The surface this antibody covers is mostly helical: the N-terminal tip and first helix of the target, a later helix with the turn leading into it, and the C-terminal tail. The target is a CARD domain-containing protein from Percomorphaceae, possibly just one domain of it.

Target: MFAHRRLLDVRASFIDGVSEPVLKSLLDHLLEKKVIAECEIDDIKGIWSKSDKARSVIDLVRNKGEAASSIMIEFLCEKDPFFSEHLGLNI

Starting antibody Fv: VH: QVQLQQSGPGLVKPSQTLSLTCGISGDSITKRFAAWNWLRQSPSRGLEWLGRTFYYFKWQNDYAVSMKSRITINPDTSRNQFSLQLNSVTPEDTAVYYCARKAYEVVEGSKEAIDVWGRGTLVTVSS VL: QSVLTQPPSASGTPGQRVTISCSGSSSNIGNYNVNWYQQVPGKPPKLLIYYNNERASGVSDRFSGSKSGTSASLAISGLQSEDEADYYCEAEDDDTISDVFGGGTKLTVL

Co-folded model of the target and the binder:
């Protein structure tokens, strides 16, 4: 299954379950890997709700395509392997 | 420069298995963010996607709904090639068959398109 | 019956602007980017437009693409005899987990 499809399948569970520290680290990683631009990260940081921030991030990454989606999945599998296994991202 | 070299018989009898191979030069079949596709083209059906193989955590396949019962696509990493097998062929399977690479690149706006095509192989299904 | 619907033919005279439509659904063009391929007789298709409106390397700026809702369009300005070819649109489809193509449009330059 393609990475962008995996993110679509887990979208609701990711939004509900991602921790604020992991989400913050994910944003830094996506910027470092040039998946998101500085203006996009500024927009996301302005969102006060963790759930709405998570929703913005996963939707933005999915819309950027397969390579971007794969970068996010790989990061989550490394940073939060228990959460990633619970979501089924690594199968 | 990536190139795809197709090989296989051009004549197959009805009810037999159509078998084609696509060799890859200038790229690796295990390249991240790529899928290896088979398509075919006939005057009556136009350009038709048959299926793909790709590596993401493991080798995986997607097949056209119409072909799922008869099609197999296999990677061969040691030979840097991938194959098509289509079982129980009929004259309606007569077509030019193409192998193709679909790239998934992070460029401006994300490139997700078939950017390398084989030359095509005419396969005729006839008695 | 192709999943994406294109007119079977289009025509124009040299210098004219011609458009080729591609109609799909929410499961394909509505959710995914559209690619366009040009096929000159006797040759394999080649990538013309990707990501709805981005030209592939070496493609003239006379070619442009657009997408709106569940439809896409390829436009060719300054039509030349060498533009005579078959044109195909393509997108991914969520319902069938496959790539889907239009039926192709044969462009004739009069």
């Amino acid at each position: 299954m393609f990475a962008h499809r995996r993110l679509l399948d887990v979208r609701a569970s990711f939004i509900d379950g991602v921790s604020e520290p992991v989400l913050k680290s994910l944003l830094d990683h996506l910027l470092e890997k040039k998946v998101i631009a500085e203006c996009e990260i500024d927009d996301i940081k302005g969102i006060w709700s963790k759930s709405d921030k998570a929703r913005s991030v996963i939707d933005l990454v999915r819309n950027k395509g397969e390579a971007a989606s794969s970068i996010m999945i790989e990061f989550l599998c490394e940073k939060d392997p228990f959460f990633s296994e619970h979501l089924g991202l690594n199968i | 420069q990536v190139q795809l070299q197709q090989s296989g018989p051009g004549l197959v009898k009805p009810s037999q298995t159509l078998s084609l191979t696509c060799g890859i030069s200038g790229d690796s079949i295990t390249k991240r963010f790529a899928a290896w596709n088979w398509l075919r083209q006939s005057p009556s059906r136009g350009l038709e996607w048959l299926g793909r193989t790709f590596y993401y955590f493991k080798w995986q396949n997607d097949y056209a709904v119409s072909m799922k019962s008869r099609i197999t696509i296999n990677p061969d990493t040691s030979r840097n090639q991938f194959s098509l097998q289509l079982n129980s062929v009929t004259p309606e399977d007569t077509a030019v068959y193409y192998c193709a690479r679909k790239a998934y690149e992070v460029v401006e706006g994300s490139k997700e398109a078939i950017d390398v095509w084989g030359r095509g192989t005419l396969v005729t299904v006839s008695s | 019956q192709s999943v994406l619907t294109q007119p079977p033919s289009a025509s124009g005279t040299p210098g004219q602007r011609v458009t080729i439509s591609c109609s799909g659904s929410s499961s394909n063009i509505g959710n995914y980017n559209v690619n366009w391929y040009q096929q000159v007789p006797g040759k394999p298709p080649k990538l013309l437009i990707y990501y709805n409106n981005e030209r592939a390397s070496g493609v003239s700026d006379r070619f442009s693409g657009s997408k709106s809702g569940t439809s896409a369009s390829l436009a060719i300005s300054g039509l030349q005899s060498e533009d005579e070819a078959d044109y195909y649109c393509e997108a991914e489809d969520d319902d069938t987990i496959s790539d889907v193509f239009g039926g192709g449009t044969k462009l004739t330059v009069l």

Numbering is sequential along each chain. Antibody residues carry HC (heavy chain) or LC (light chain), and unlabelled residues belong to the target. Every structure and binding verdict here comes from computation, not experiment. Each mutant is built on, and compared with, the best design so far.

## Mutant 1: three HC loops

HC p.Arg32Gly/p.Tyr56Lys/p.Tyr104Arg alters a salt bridge to Glu74, a ring against Ala3, Arg6 and Ser70 (also a hydrogen-bond partner), and a ring against Phe2 and Glu66. The trio is predicted to destabilize the complex severely. No reliable pose emerges, and any of the three could be responsible.

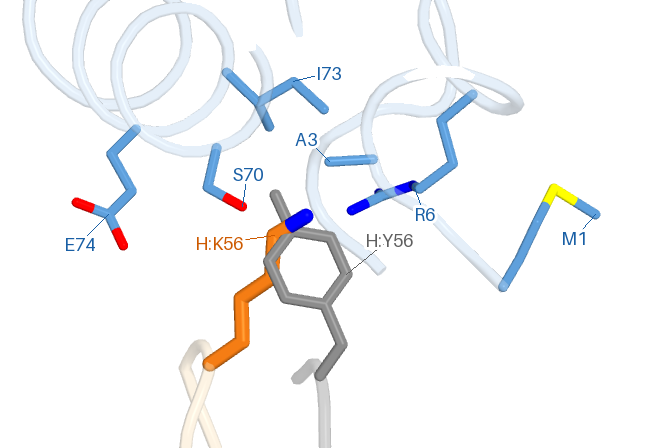
HC p.Tyr56Lys near Ala3, Arg6 and Ser70, with the old side chain gray, the new one orange and target residues blue. Here and below, any dashes link polar atoms that lie close in one sampled model; a bond that most other predictions lack is treated as absent in the text.

## Mutant 2: smaller side chains

HC p.Arg52Lys/p.Phe54Ser/p.Val106Gly shrinks residues that rest on Phe2, on Met1 and Phe2, and on Ala67, respectively. This is predicted to destabilize the complex greatly. The binding mode becomes uncertain, plausibly because so much packing surface disappears.

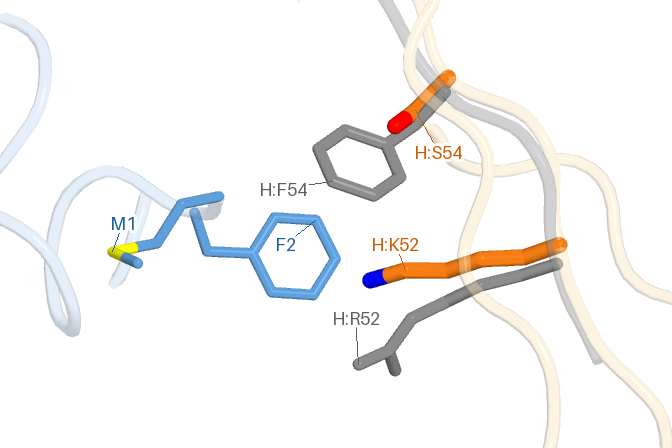
HC p.Arg52Lys/p.Phe54Ser beside Met1 and Phe2, laid onto the earlier design's pose.

## Mutant 3: HC 32 and 57

In HC p.Arg32Lys/p.Phe57Tyr, the arginine pairs with Glu74 and the phenylalanine lies against Arg6, Ile73 and Asn90. Though conservative, the pair is predicted to destabilize the complex sharply, leaving no trustworthy pose. Lysine may bridge less well, or the added hydroxyl may not fit.

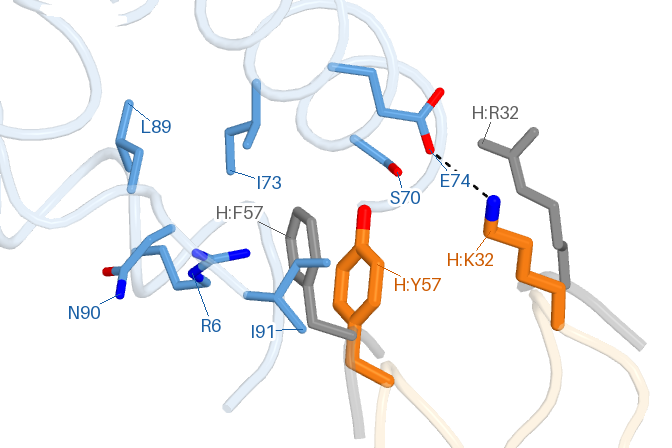
HC p.Arg32Lys/p.Phe57Tyr near Arg6, Ile73, Glu74 and Asn90.

## Mutant 4: two phenylalanines

HC p.Phe33His/p.Phe54Leu replaces one ring covering Ala67 and Ser70 and another covering Met1 and Phe2. Strong destabilization is predicted, with no dependable placement. Histidine is more polar and leucine lacks a flat face, so either might pack poorly.

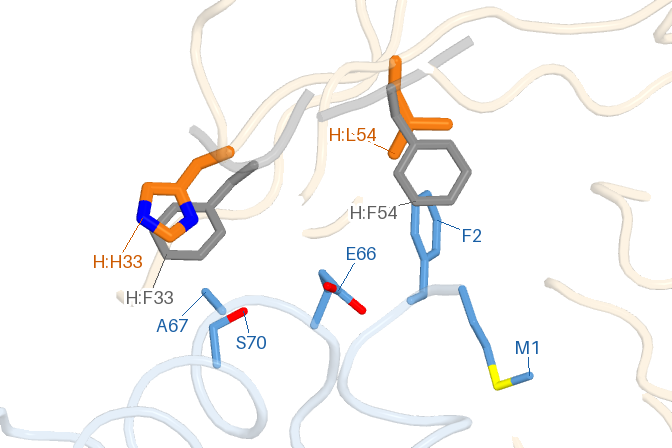
HC p.Phe33His/p.Phe54Leu with Met1, Phe2, Ala67 and Ser70.

## Mutant 5: HC 54, HC 104 and LC 97

HC p.Phe54Tyr/p.Tyr104Arg comes with LC p.Ile97Leu. The old HC rings share Phe2 and touch Met1 and Glu66 respectively, while the isoleucine grazes Arg5. The set is predicted to destabilize the complex heavily, and its pose is unresolved. HC Arg104 recurs from mutant 1, making it a suspect, though never tested alone.

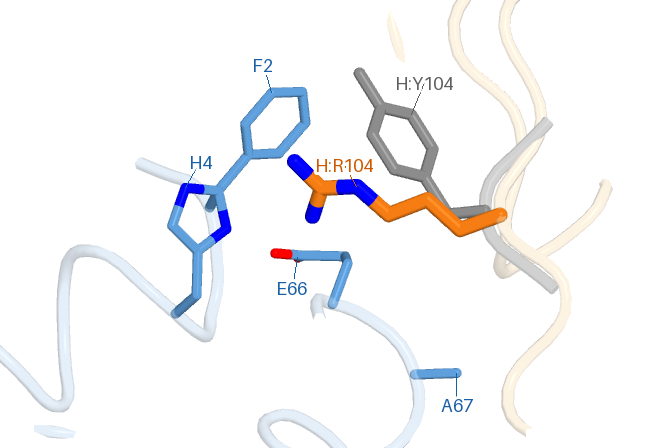
HC p.Tyr104Arg near Phe2, Glu66 and Ala67, laid onto the earlier design's pose.

## Mutant 6: two tryptophans and a valine

HC p.Tyr56Trp/p.Gln60Val/p.Ser110Trp changes hydrogen-bond partners of Ser70, the Met1 backbone and the Lys64 backbone. A large destabilization is predicted. Without a credible pose, lost bonds and crowding by tryptophan both remain possible causes.

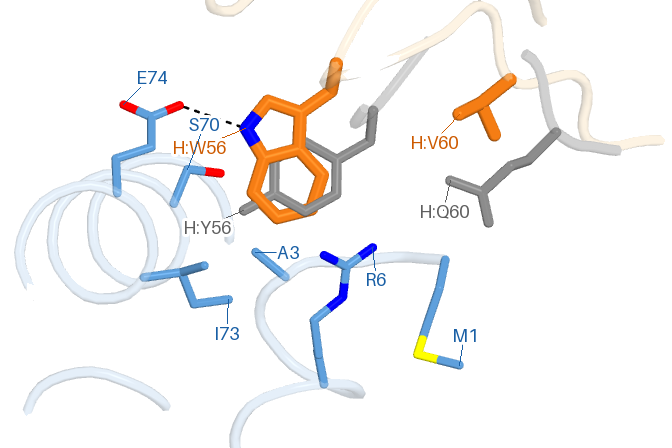
HC p.Tyr56Trp/p.Gln60Val near Met1, Arg6 and Ser70.

## Mutant 7: HC 33 and LC 94

HC p.Phe33Pro replaces the ring on Ala67 and Ser70, and LC p.Asp94Tyr an acid that holds Arg5 by a salt bridge and a backbone hydrogen bond. Together they are predicted to destabilize the complex badly. No clear pose forms; proline may distort its loop, and tyrosine cannot balance arginine's charge.

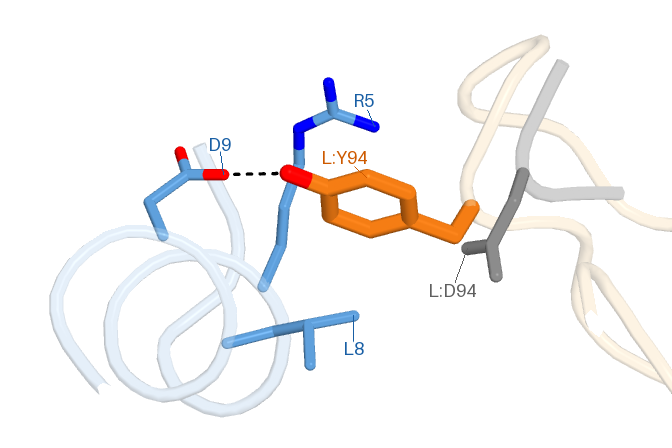
LC p.Asp94Tyr beside Arg5, Leu8 and Asp9.

## Mutant 8: HC 35, HC 58 and LC 32

HC p.Ala35Val/p.Lys58His alters faint contacts with Phe2 and Ile91, while LC p.Tyr32Trp enlarges a ring that packs and hydrogen-bonds with His4. The complex is predicted to be greatly destabilized. The pose is uncertain, and extra bulk near Phe2 or His4 is one possible cause.

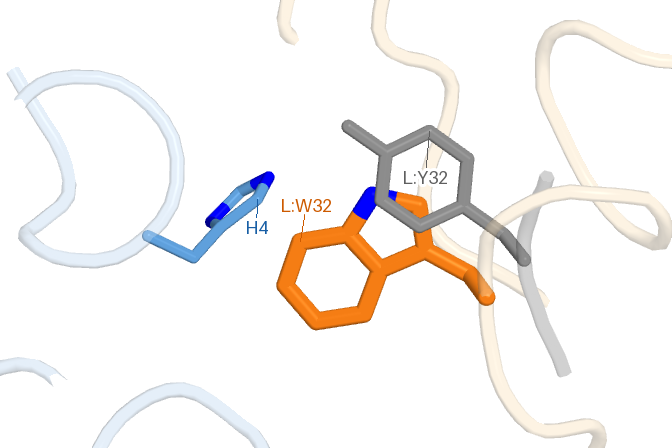
LC p.Tyr32Trp next to His4.

## Mutant 9: HC 54 and LC 92

HC p.Phe54Met swaps the ring on Met1 and Phe2, and LC p.Glu92Asp shortens a hydrogen-bond partner of His4. The prediction is steep destabilization, with no settled pose. Methionine may be too flexible, or aspartate too short.

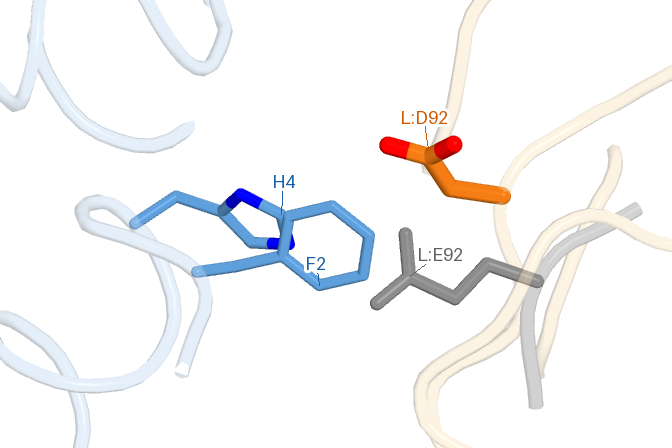
LC p.Glu92Asp near Phe2 and His4.

## Mutant 10: HC 54 and 106

HC p.Phe54Tyr/p.Val106Phe changes the ring on Met1 and Phe2 and the valine on Ala67. This pair is predicted to stabilize the complex. HC Tyr54 keeps Phe2 and hydrogen-bonds to the Met1 backbone, while HC Phe106 spreads across Lys34, Val35, Ala67 and Ala68.

The hydroxyl probably helps hold the N-terminus, and the larger ring probably buries nonpolar surface beyond valine's reach, though their shares cannot be separated. Both are carried forward.

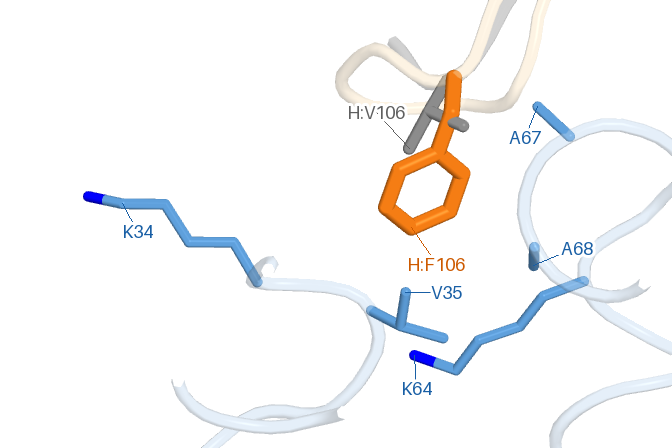
HC p.Val106Phe with Lys34, Val35, Ala67 and Ala68.

## Mutant 11: HC 104 and 111

HC p.Tyr104Glu/p.Lys111Pro replaces the ring on Phe2 and Glu66 and a lysine with no steady target contact. It is predicted to destabilize the complex severely. No reliable pose shows why, though proline could reshape CDR-H3, the loop carrying both positions.

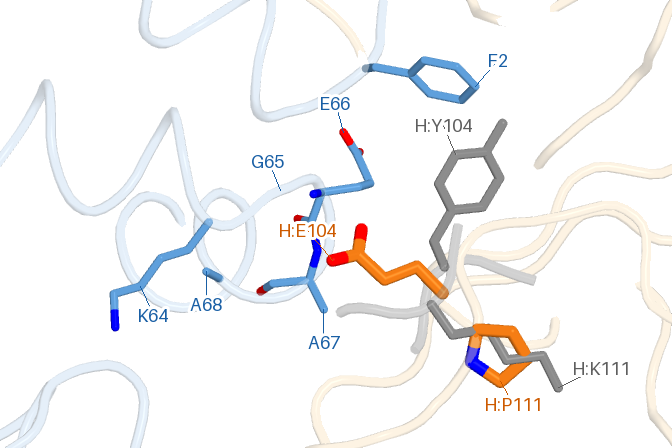
HC p.Tyr104Glu/p.Lys111Pro near Lys64, Glu66 and Ala67, laid onto the earlier design's pose.

## Mutant 12: three tyrosines

HC p.Tyr56Leu/p.Tyr104Glu and LC p.Tyr32Asn remove rings from Ala3, Arg6 and Ser70, from Phe2 and Glu66, and from His4. The combination is predicted to destabilize the complex strongly. Its placement is unclear, perhaps because too much aromatic packing goes at once.

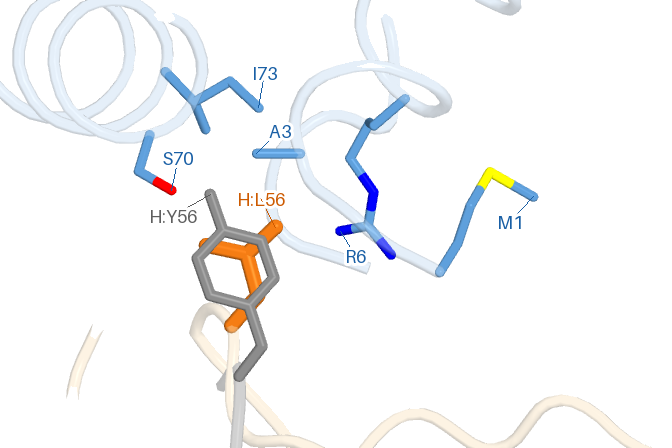
HC p.Tyr56Leu near Ala3, Arg6, Ser70 and Ile73.

## Mutant 13: HC 56 and LC 94

HC p.Tyr56Asn replaces the ring on Ala3, Arg6 and Ser70, and LC p.Asp94Met the charge partner of Arg5. Major destabilization is predicted, without a convincing pose. Asparagine likely covers too little surface, and methionine cannot form a salt bridge.

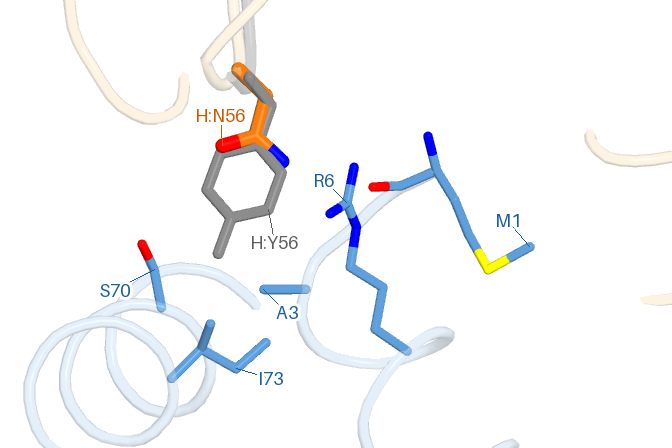
HC p.Tyr56Asn near Ala3, Arg6 and Ser70, laid onto the earlier design's pose.

## Mutant 14: HC 54 and LC 94

HC p.Tyr54Val changes the residue that bonds to Met1 and leans on Phe2; LC p.Asp94Glu lengthens the acid facing Arg5. They are predicted to destabilize the complex greatly, and no firm pose appears. Since the charge survives, the lost ring is a reasonable suspect, although the acid's length may matter too.

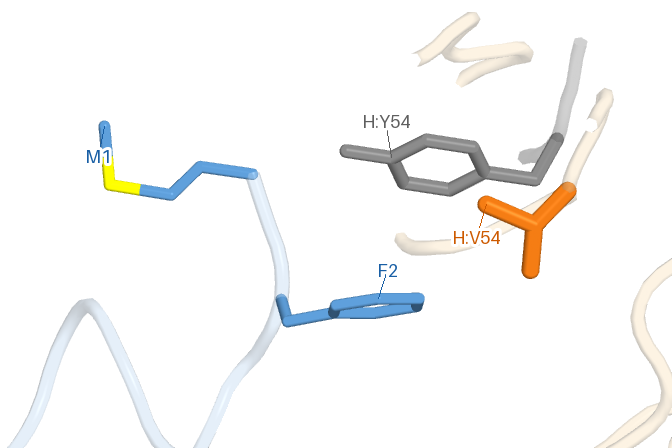
HC p.Tyr54Val beside Met1 and Phe2.

## Mutant 15: two hydroxyls and HC 114

HC p.Tyr56Phe/p.Ile114Gln and LC p.Tyr32Phe remove hydroxyls from the tyrosines bonded to Ser70 and His4, and replace an isoleucine lacking steady target contact. The three are predicted to stabilize the complex.

HC Phe56 keeps Ala3, Arg6 and Ser70 and adds Ile73, suggesting that this spot values nonpolar packing over a hydrogen bond. LC Phe32 only brushes His4, which picks up a hydrogen bond from LC Glu92. HC Gln114 makes no lasting contact. All three stay, with no individual credit.

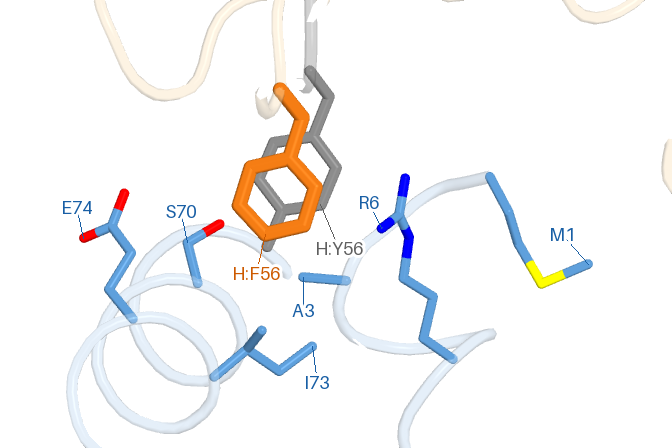
HC p.Tyr56Phe among Ala3, Arg6, Ser70 and Ile73.

## Mutant 16: HC 56 and 106

HC p.Phe56Tyr/p.Phe106Met changes the ring on Ala3, Arg6, Ser70 and Ile73 and the ring on Lys34, Val35 and Ala67. It is predicted to destabilize the complex sharply.

HC Tyr56 now rests on Met1, and HC Met106 just skims Lys64. New contacts appear at His4, Leu8 and Glu66, but HC Phe57 loses Ile73 and Asn90, and HC Gln60 its bond to Ile91. The antibody seems to shift. Mutant 10 accommodates HC Tyr56, so losing HC Phe106 may matter more.

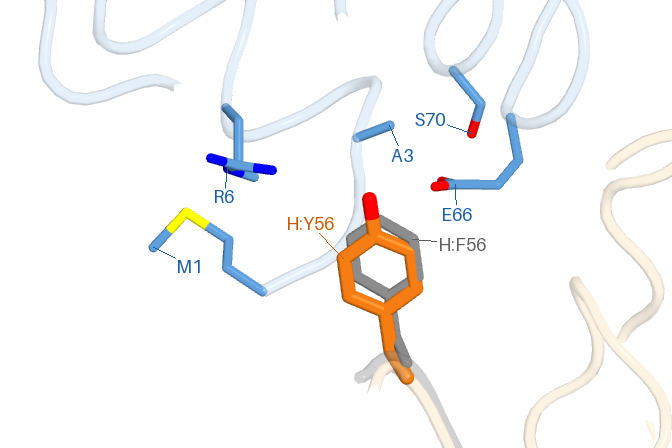
HC p.Phe56Tyr near Met1, Arg6 and Ser70, with the old binder laid onto the new pose.

## Mutant 17: HC 52, HC 56 and LC 32

HC p.Arg52Pro/p.Phe56Arg and LC p.Phe32Tyr alter the contact with Phe2, the ring reaching from Ala3 to Ile73, and a light touch on His4. The complex is predicted to be strongly destabilized.

HC Pro52 still meets Phe2, LC Tyr32 grazes His4 and Arg5, and HC Glu112 gains Gly65. HC Arg56 forms a salt bridge with Glu66 and a hydrogen bond with Ser70. These apparently cannot make up for the lost ring packing, though proline may also strain its loop.

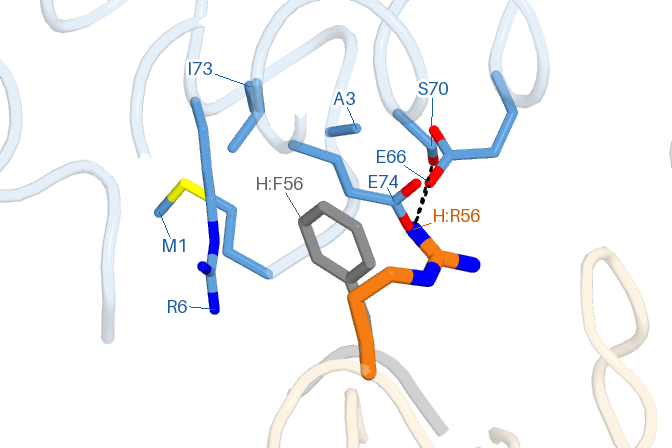
HC p.Phe56Arg near Arg6, Glu66, Ser70 and Ile73.

## Mutant 18: HC 104 and LC 31

HC p.Tyr104Glu replaces a ring now resting on Glu66, and LC p.Asn31Leu a residue with no steady target contact. The pair is predicted to stabilize the complex. HC Glu104 packs against Glu66 and Ala67 and hydrogen-bonds to their backbones. LC Leu31 brushes Arg62, and LC Tyr51 gains Lys64.

Glu66 and Ala67 begin a helix, where free backbone NH groups welcome a carboxylate, so the glutamate probably acts as a cap. Its presence in mutants 11 and 12 shows that its neighbors and companion replacements matter. Both replacements are kept.

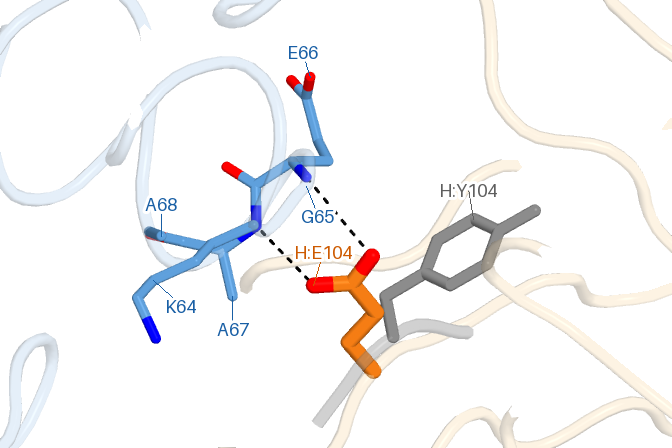
HC p.Tyr104Glu beside Gly65, Glu66 and Ala67.

## What this target wants

Mutant 18 is the overall best, predicted to form a far more stable complex than the start, with a confidently modelled interface. It carries HC p.Phe54Tyr/p.Tyr56Phe/p.Tyr104Glu/p.Val106Phe/p.Ile114Gln and LC p.Asn31Leu/p.Tyr32Phe.

Final design: VH: QVQLQQSGPGLVKPSQTLSLTCGISGDSITKRFAAWNWLRQSPSRGLEWLGRTYYFFKWQNDYAVSMKSRITINPDTSRNQFSLQLNSVTPEDTAVYYCARKAEEFVEGSKEAQDVWGRGTLVTVSS VL: QSVLTQPPSASGTPGQRVTISCSGSSSNIGLFNVNWYQQVPGKPPKLLIYYNNERASGVSDRFSGSKSGTSASLAISGLQSEDEADYYCEAEDDDTISDVFGGGTKLTVL

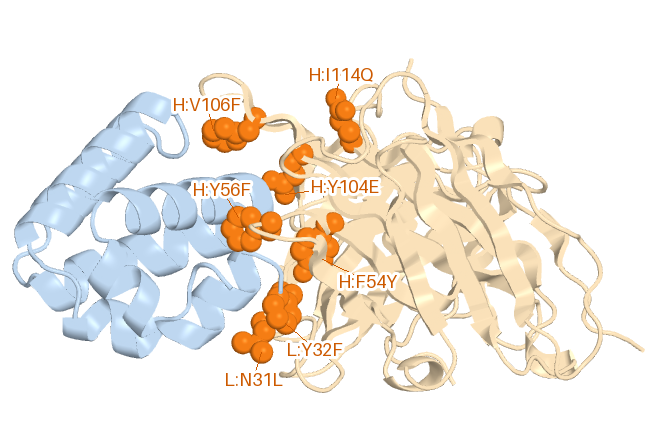
The whole final complex, with the target pale blue, the binder pale orange and side chains that differ from the start as orange spheres.

The predictions favor phenylalanines along the later helix: HC 33 on Ala67, Ser70 and Ile71, HC 56 between Arg6 and Ile73, HC 57 on Ile73 and Cys77, and HC 106 reaching Lys34 and Val35. They favor tyrosine at HC 54, covering Met1 and Phe2 and bonding to their backbones, and phenylalanine at LC 32 against His4, Arg5 and Leu8.

Polar anchors complete the modelled interface: HC Glu104 at the helix start, HC Arg32 on Glu74, HC Gln60 bridging both termini, and LC Glu92 and LC Asp94 on Arg5.

Since every mutant combines replacements, the warnings are tentative. The predictions argue against non-aromatic residues at HC 33, 54 and 56, smaller side chains at HC 106, arginine at HC 104, new prolines or tryptophans in the binding loops, and disturbing the acids that face Arg5.